Student: The target is an Sm ribonucleoprotein from Thermoprotei: MQESYLSASVQLMSVKTPLELLSKLKEMGVEVAVKLKDGSEYRGVVEEIDLAMNMILDKAIQVSEDGTPLVNYGRIFIRGSNIMYVAVQGDKVII

The starting minibinder is: PSFKEAVKELFIEWKKTKDAKLMAEKVKEMFSDEEIADFMLNRGHFPAAPEDLDKALEEFLEDFFKDLAQ

A model of the two together, with the target as the first chain:
Amino acid sequence: MQESYLSASVQLMSVKTPLELLSKLKEMGVEVAVKLKDGSEYRGVVEEIDLAMNMILDKAIQVSEDGTPLVNYGRIFIRGSNIMYVAVQGDKVII
Amino acid sequence: PSFKEAVKELFIEWKKTKDAKLMAEKVKEMFSDEEIADFMLNRGHFPAAPEDLDKALEEFLEDFFKDLAQ
């Protein structure tokens, strides 16, 4: 049995591991927000990701806590050990 | 209570307090880590590791409540 809390998603329910979910996000081409453990946040499109969750974001911007763009980086590398979470952008709150 | 119903009630309290950390603490008291992670994953939030769940939940609730308040 896989680690259950990371293996399910409404739009990604066909995948069974956290890494498969992140790889599916790359395939889908949606914008993600990546929150780092130091409190910084980056938004962009996942271009590459590996088994350690190291990733390359394309069209990456650093944003403030309220989502205001701070710096436009273009293409950046993010070390997986620094990541707190990844969030898909564009979906709306569903109650 | 369902996760959806609990979060709606906590939204009312969050509007008064604006304290997402407190709301996350209350969520952790009511639900298992698996239930919490499943709810977050269904909304596109992927904690990087199990030990990151508490911090990720706090950030998730803040974003979720801000979106709900619009």
């Amino acid at each position: 049995m896989q680690e259950s809390y990371l293996s399910a998603s409404v739009q990604l329910m066909s995948v069974k591991t956290p890494l498969e979910l992140l790889s599916k996000l790359k395939e889908m081409g949606v914008e993600v927000a990546v929150k780092l453990k130091d409190g910084s946040e980056y938004r962009g499109v996942v271009e590459e990701i590996d088994l350690a969750m190291n990733m390359i974001l394309d069209k990456a911007i650093q944003v403030s806590e309220d989502g205001t763009p701070l710096v436009n980086y273009g293409r950046i590398f993010i070390r997986g050990s620094n990541i707190m979470y990844v969030a898909v952008q564009g979906d709306k709150v569903i109650i | 209570p369902s996760f959806k119903e609990a979060v709606k009630e906590l939204f009312i309290e969050w509007k008064k307090t604006k304290d997402a950390k407190l709301m996350a603490e209350k969520v952790k008291e009511m639900f298992s880590d698996e239930e919490i992670a499943d709810f977050m994953l269904n909304r596109g939030h992927f904690p990087a590791a199990p030990e990151d769940l508490d911090k990720a939940l706090e950030e998730f609730l803040e974003d979720f409540f801000k979106d709900l308040a619009q």

Where do they meet?

Tutor: A short binder strand pairs with a target strand, the backbones of binder G44, F46 and A48 hydrogen-bonding to target V88, V86 and M84. Binder F46 sits among hydrophobic target side chains, helix 4 lies across target M84 and Y85, and several helices touch the target's tail, V93 to I95. These structures and all the binding changes are computed predictions, unconfirmed by measurement.

Student: With the start as our reference, is P47A plus F64N tolerated without loss of affinity?

Tutor: Yes, and predicted affinity even improves greatly, making this the reference. Binder A47, like the proline, only grazes target M84 and Y85, but alanine generally suits a strand better. In helix 4, position 64 trades target V93 for I95. The pose shifts, bringing binder L41 against target V15 and K16, and neither swap can take sole credit.

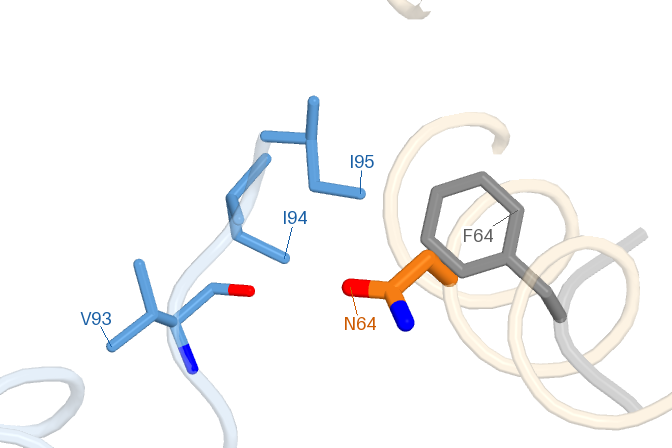
F64N beside target V93, I94 and I95, with the old side chain gray, the new one orange and target residues blue. Only one of the repeated predictions is pictured each time, with dashes for its possible hydrogen bonds; the text follows the consensus of the predictions, so the two can differ.

Student: Is binding stronger or weaker with L41V and N64I?

Tutor: Much weaker, as predicted. Binder L41 reaches from helix 3 to target V15, K16, T17, P18 and L21, while binder N64 touches the tail. Valine may be too short for that patch, but the variant has no reliable pose to inspect.

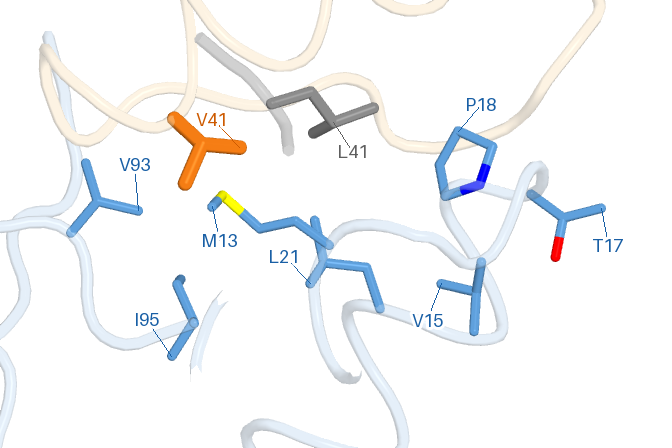
L41V near target V15, T17, P18 and L21.

Student: Do A47G and A56G give the target a stronger partner than the reference?

Tutor: No, a far weaker one is predicted, with no dependable placement. Binder A47 sits in the strand, and A56 rests on target Y85 from helix 4. Glycine's flexibility could loosen both elements.

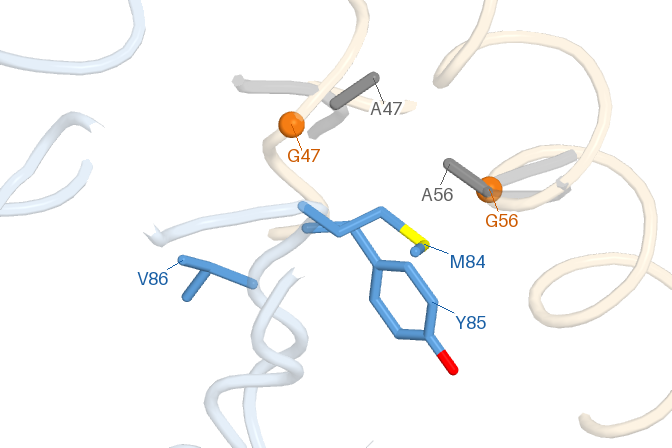
A47G and A56G laid onto the reference pose, with target M84, Y85 and V86.

Student: What do F39V and N42E do to affinity?

Tutor: Nothing meaningful; predicted affinity holds steady and the reference stays. In helix 3, binder F39 touches target I95 and binder N42 touches target M13. Neither replacement keeps a steady contact, suggesting these two are dispensable.

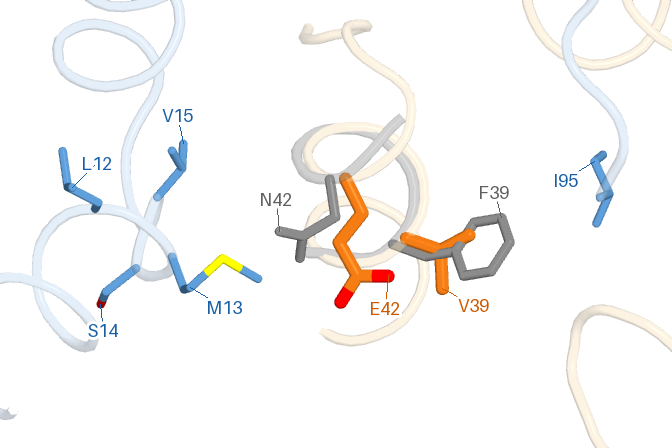
F39V and N42E near target L12, M13 and I95.

Student: How does the design with D52F and N64T compare with the reference?

Tutor: It outperforms the reference in predicted affinity and replaces it. In helix 4, binder D52 touches target M84, whereas F52 lies against both target K37 and M84, whose long nonpolar stretches plausibly suit a ring. Binder T64 loses steady contact, and binder K4 gains a hydrogen bond to the target I95 backbone. Either swap could contribute.

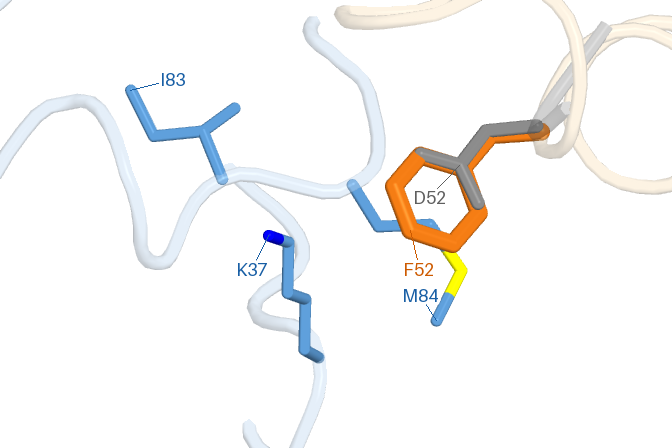
D52F beside target K37, I83 and M84.

Student: Are A56M and E59M tolerated?

Tutor: No, predicted affinity drops sharply. Binder A56 and E59 both rest on target Y85. M59 keeps that contact and adds target M84, but binder M56 loses its hold, and binder A48 stops packing against target M84. Methionine may be too bulky where alanine lets the helix sit close.

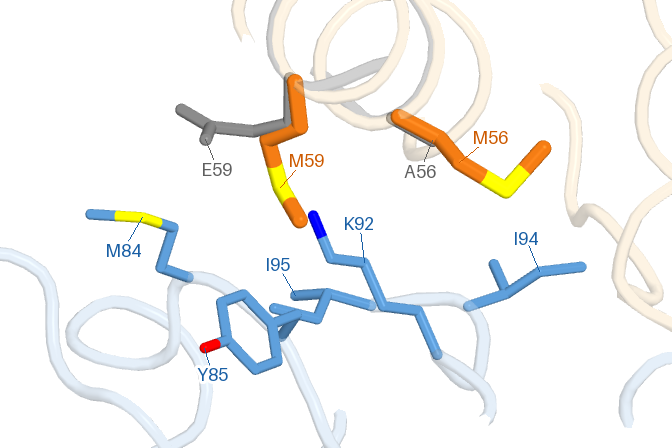
A56M and E59M near target M84 and Y85, with the old binder laid onto the new pose.

Student: Which word fits R43V with F52L, stronger or weaker?

Tutor: Weaker, by a wide predicted margin. Binder L52 keeps target M84 but misses target K37. Binder R43, in helix 3, brushes target L12, V88 and I94, while valine only skims target S9. Both the lost ring and valine's poor fit to helices could matter.

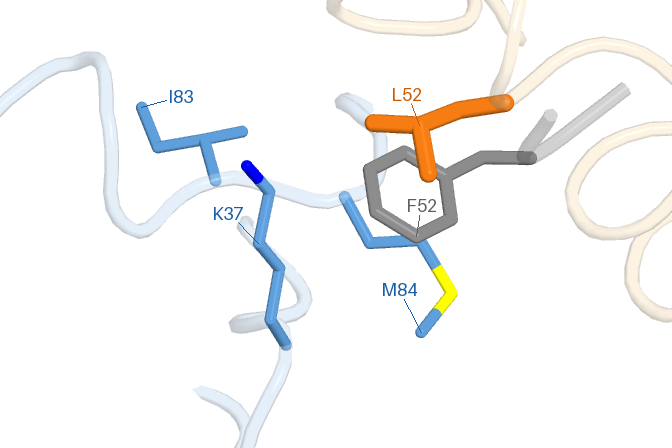
F52L beside target K37, I83 and M84.

Student: Does D67A make a stronger partner?

Tutor: No, an equivalent one in the predictions, so it isn't kept. Binder D67, in helix 4, touches target K92, and alanine gives up that contact at no apparent cost.

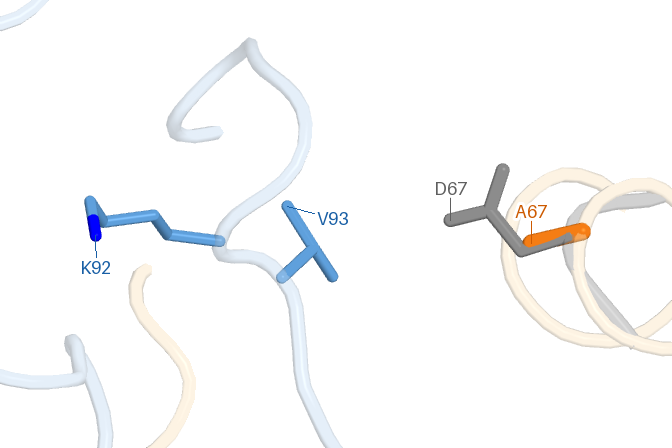
D67A near target K92 and V93.

Student: What is the effect of R43F and A48V on affinity?

Tutor: They lower predicted affinity severely, leaving no trustworthy pose. Binder R43 makes only light contacts, but A48, in the loop after the strand, nestles against target I83 and M84. A branched side chain might disturb the backbone pairing there, though R43F may share the blame.

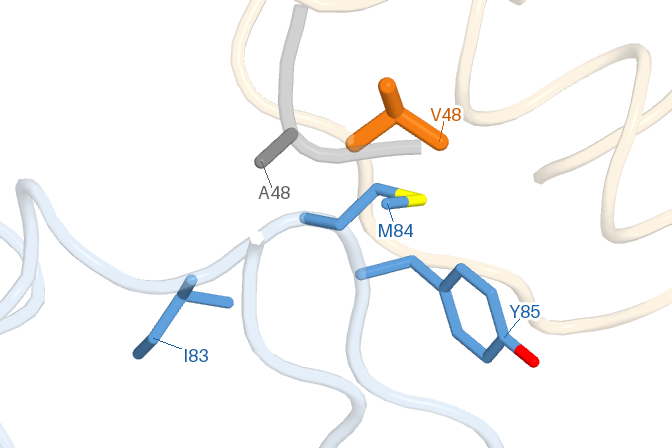
A48V beside target I83, M84 and Y85.

Student: How do L41F and D63Y fare against the reference?

Tutor: They fall far short in predicted affinity. Binder F41 keeps target V15 and L21 but loses K16 and T17. Binder Y63, in helix 4, exchanges a salt bridge with target K92 for contact with target V93. Binder F46 also leaves target P18 and L22, perhaps crowded by the new ring at 41.

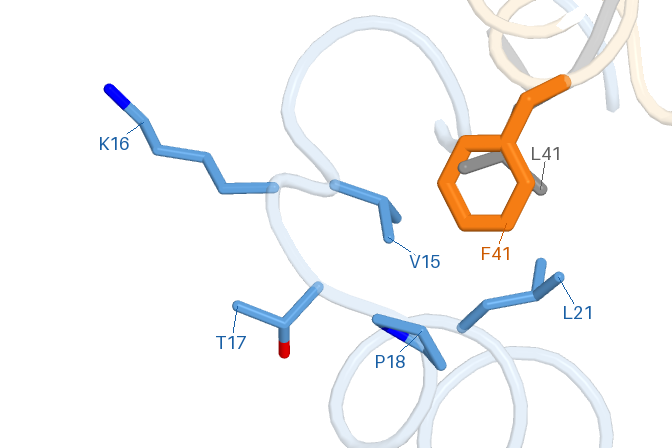
L41F among target V15, K16, T17, P18 and L21.

Student: Can the binder take K4M and A48F without losing affinity?

Tutor: No, a large loss is predicted. Binder F48 keeps its backbone bond and reaches target M53, G80 and V86, but stops packing against target M84. In helix 1, M4 still touches target I95 without lysine's hydrogen bond. Extra contacts need not mean a better fit.

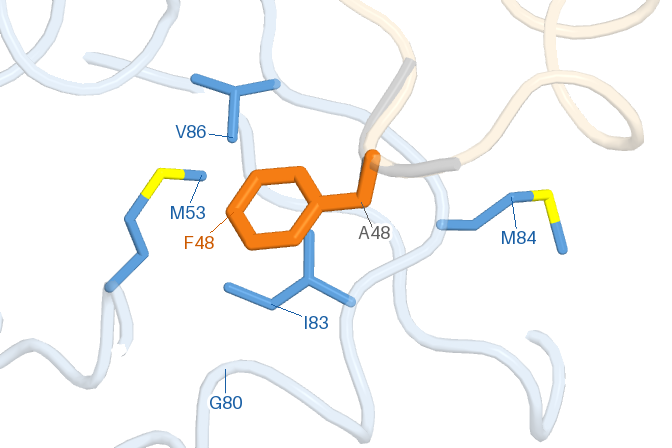
A48F among target M53, G80, I83, M84 and V86.

Student: Stronger or weaker with F46G and A47L?

Tutor: Far weaker in the predictions, with no convincing pose. Binder F46 presses into target P18, L21, L22, M53 and V86. Glycine offers that hydrophobic pocket nothing, a likely cause, although leucine at 47 may also hurt.

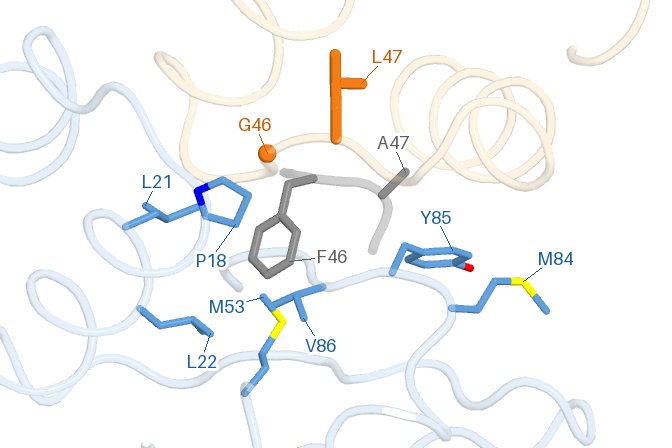
F46G and A47L laid onto the reference pose, with target P18, L21, L22, M53 and V86.

Student: Does the target get a stronger partner from G44L and F60V?

Tutor: No, a much weaker one is expected, and its placement is uncertain. Binder G44 bonds to the target V88 backbone from a loop that may need glycine's flexibility. Binder F60 has no steady target contact, so any effect there might come through the fold.

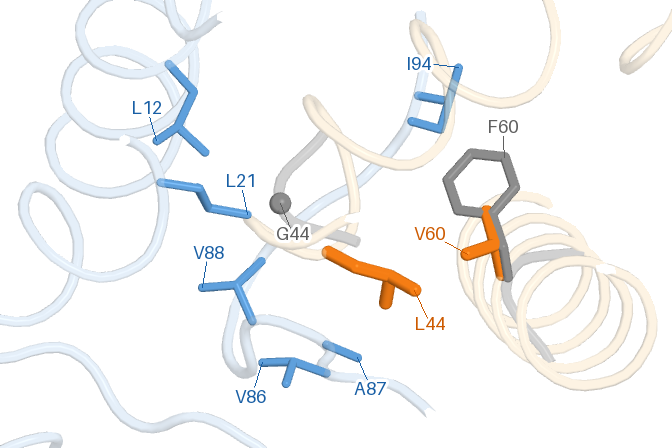
G44L and F60V laid onto the reference pose, with target L12, A87, V88 and I94.

Student: What does A47G alone do to affinity?

Tutor: It lowers predicted affinity greatly. Either residue only grazes target M84 and Y85, yet with glycine, binder L41 loses target V15, K16 and T17. Alanine may steady the strand and so help position the neighboring helix.

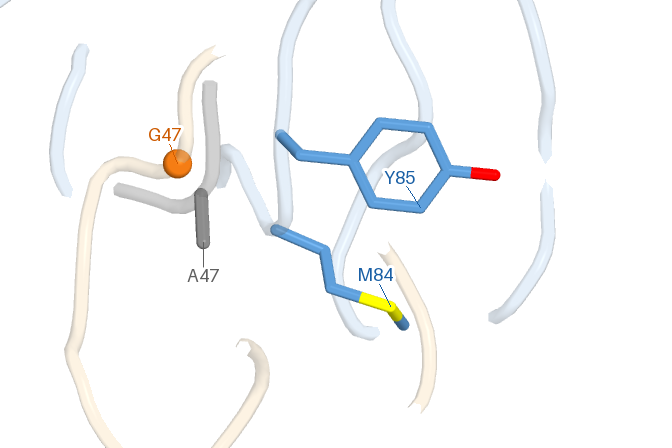
A47G beside target M84 and Y85.

Student: Where does H45Y with A47V stand relative to the reference?

Tutor: Far below it in predicted affinity. In the strand, Y45 keeps histidine's contact with target A87, adds target Y85 and hydrogen-bonds to target K92, while binder V47 still scarcely touches. However, binder L41 loses target K16 and binder F46 loses target L22, so the local gains may come with poorer seating.

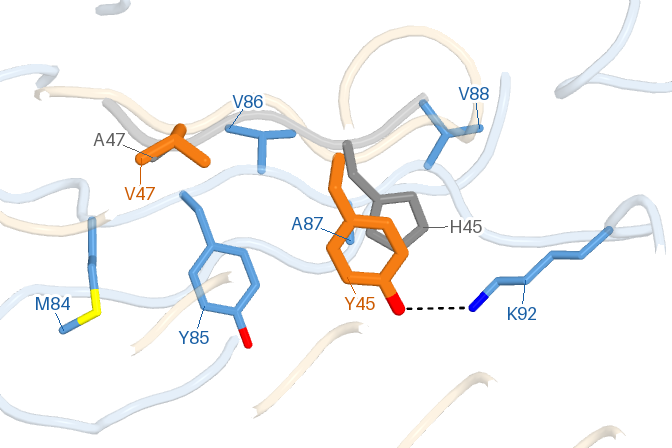
H45Y and A47V near target M84, Y85, A87 and K92.

Student: Is affinity preserved with A48N and L68W?

Tutor: No, predicted affinity falls. Binder N48 adds hydrogen bonds to the backbone of target G80 and I83 but stops packing on target M84. In helix 4, L68 brushes target I94, whereas tryptophan leans on target I95. The new bonds may not repay the cost of burying a polar group.

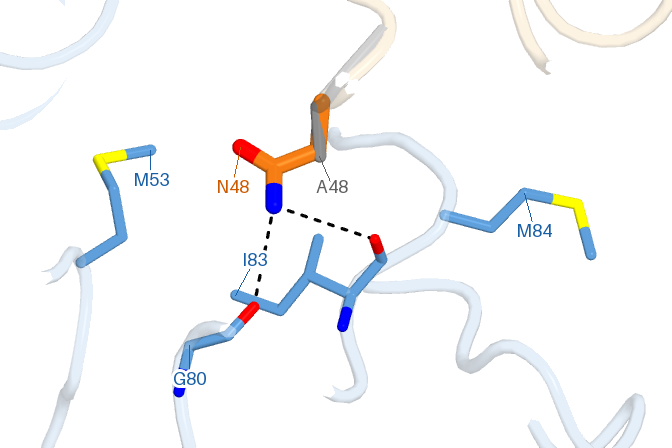
A48N among target M53, G80, I83 and M84.

Student: Is A47W stronger or weaker?

Tutor: Much weaker, as modelled. The strand slips by one residue: binder W47 takes over F46's backbone bond to target V86 and packs against target P18, M53 and I83. Binder F46 moves onto target Y85 and A87, and binder H45 replaces G44 opposite target V88. The pocket seems to draw in tryptophan at the expense of the original pairing.

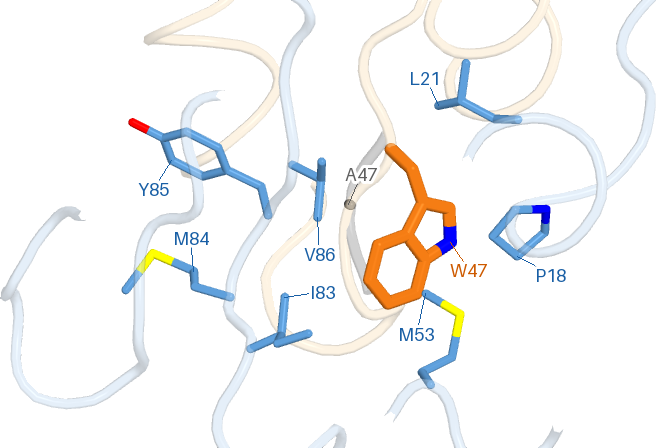
A47W with target P18, M53, I83 and V86.

Student: Do R43I and H45V make a stronger partner?

Tutor: No, a far weaker one is predicted. Binder V45 still touches target A87, and binder I43 trades arginine's light contacts for a brush with target S9. Binder F46 loses target L22, and binder K4 its hydrogen bond. These small changes don't fully explain so large a drop.

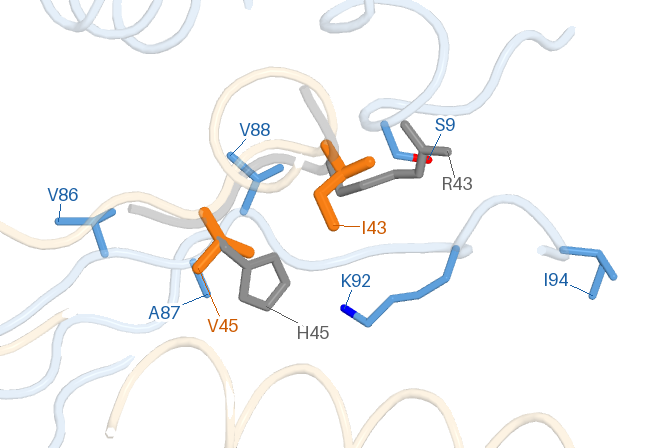
R43I and H45V near target S9, A87, V88 and I94.

Student: What does E59R do to affinity?

Tutor: It raises predicted affinity, and this design becomes the reference. Binder E59 simply rests on target Y85. Arginine keeps that contact and adds a salt bridge with target E41, hydrogen bonds to target Y85 and Q89, and packing on target A87. Binder D63 also bonds to target Q89. This network apparently outweighs the like charge of the target's own R43 nearby.

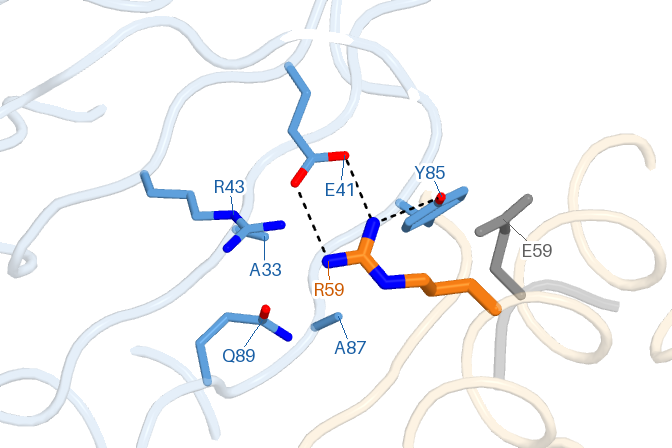
E59R among target E41, R43, Y85, A87 and Q89.

Student: Which design ranks highest overall?

Tutor: The one carrying P47A, D52F, E59R and F64T, predicted to bind far better than the start: PSFKEAVKELFIEWKKTKDAKLMAEKVKEMFSDEEIADFMLNRGHFAAAPEFLDKALERFLEDTFKDLAQ

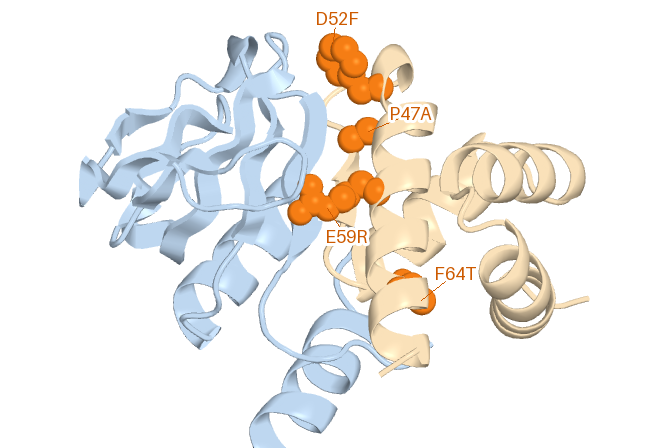
The final complex, with the target pale blue, the binder pale orange and side chains that differ from the start as orange spheres.

Student: So what does this target want from a binder?

Tutor: The predictions favor a strand held in register, with binder G44, F46 and A48 paired to target V88, V86 and M84. Phenylalanine at binder position 46 fills the hydrophobic pocket, and leucine at 41 covers the patch from target V15 to L21. Alanine is preferred at binder position 47, where glycine and tryptophan each do great harm alone.

Along helix 4, they favor an aromatic ring at 52 against target K37 and M84, a small alanine at 56 against target Y85, and arginine at 59 reaching target E41. Of these three, only the arginine's benefit is isolated. Binder positions 39, 42 and 67 look more forgiving.

They disfavor designs that replace binder G44, R43 or H45, enlarge A48, or resize L41 or A56, though that evidence comes from paired swaps. Above all, they disfavor adding local contacts at the cost of the strand's register or the seating of binder L41 and F46.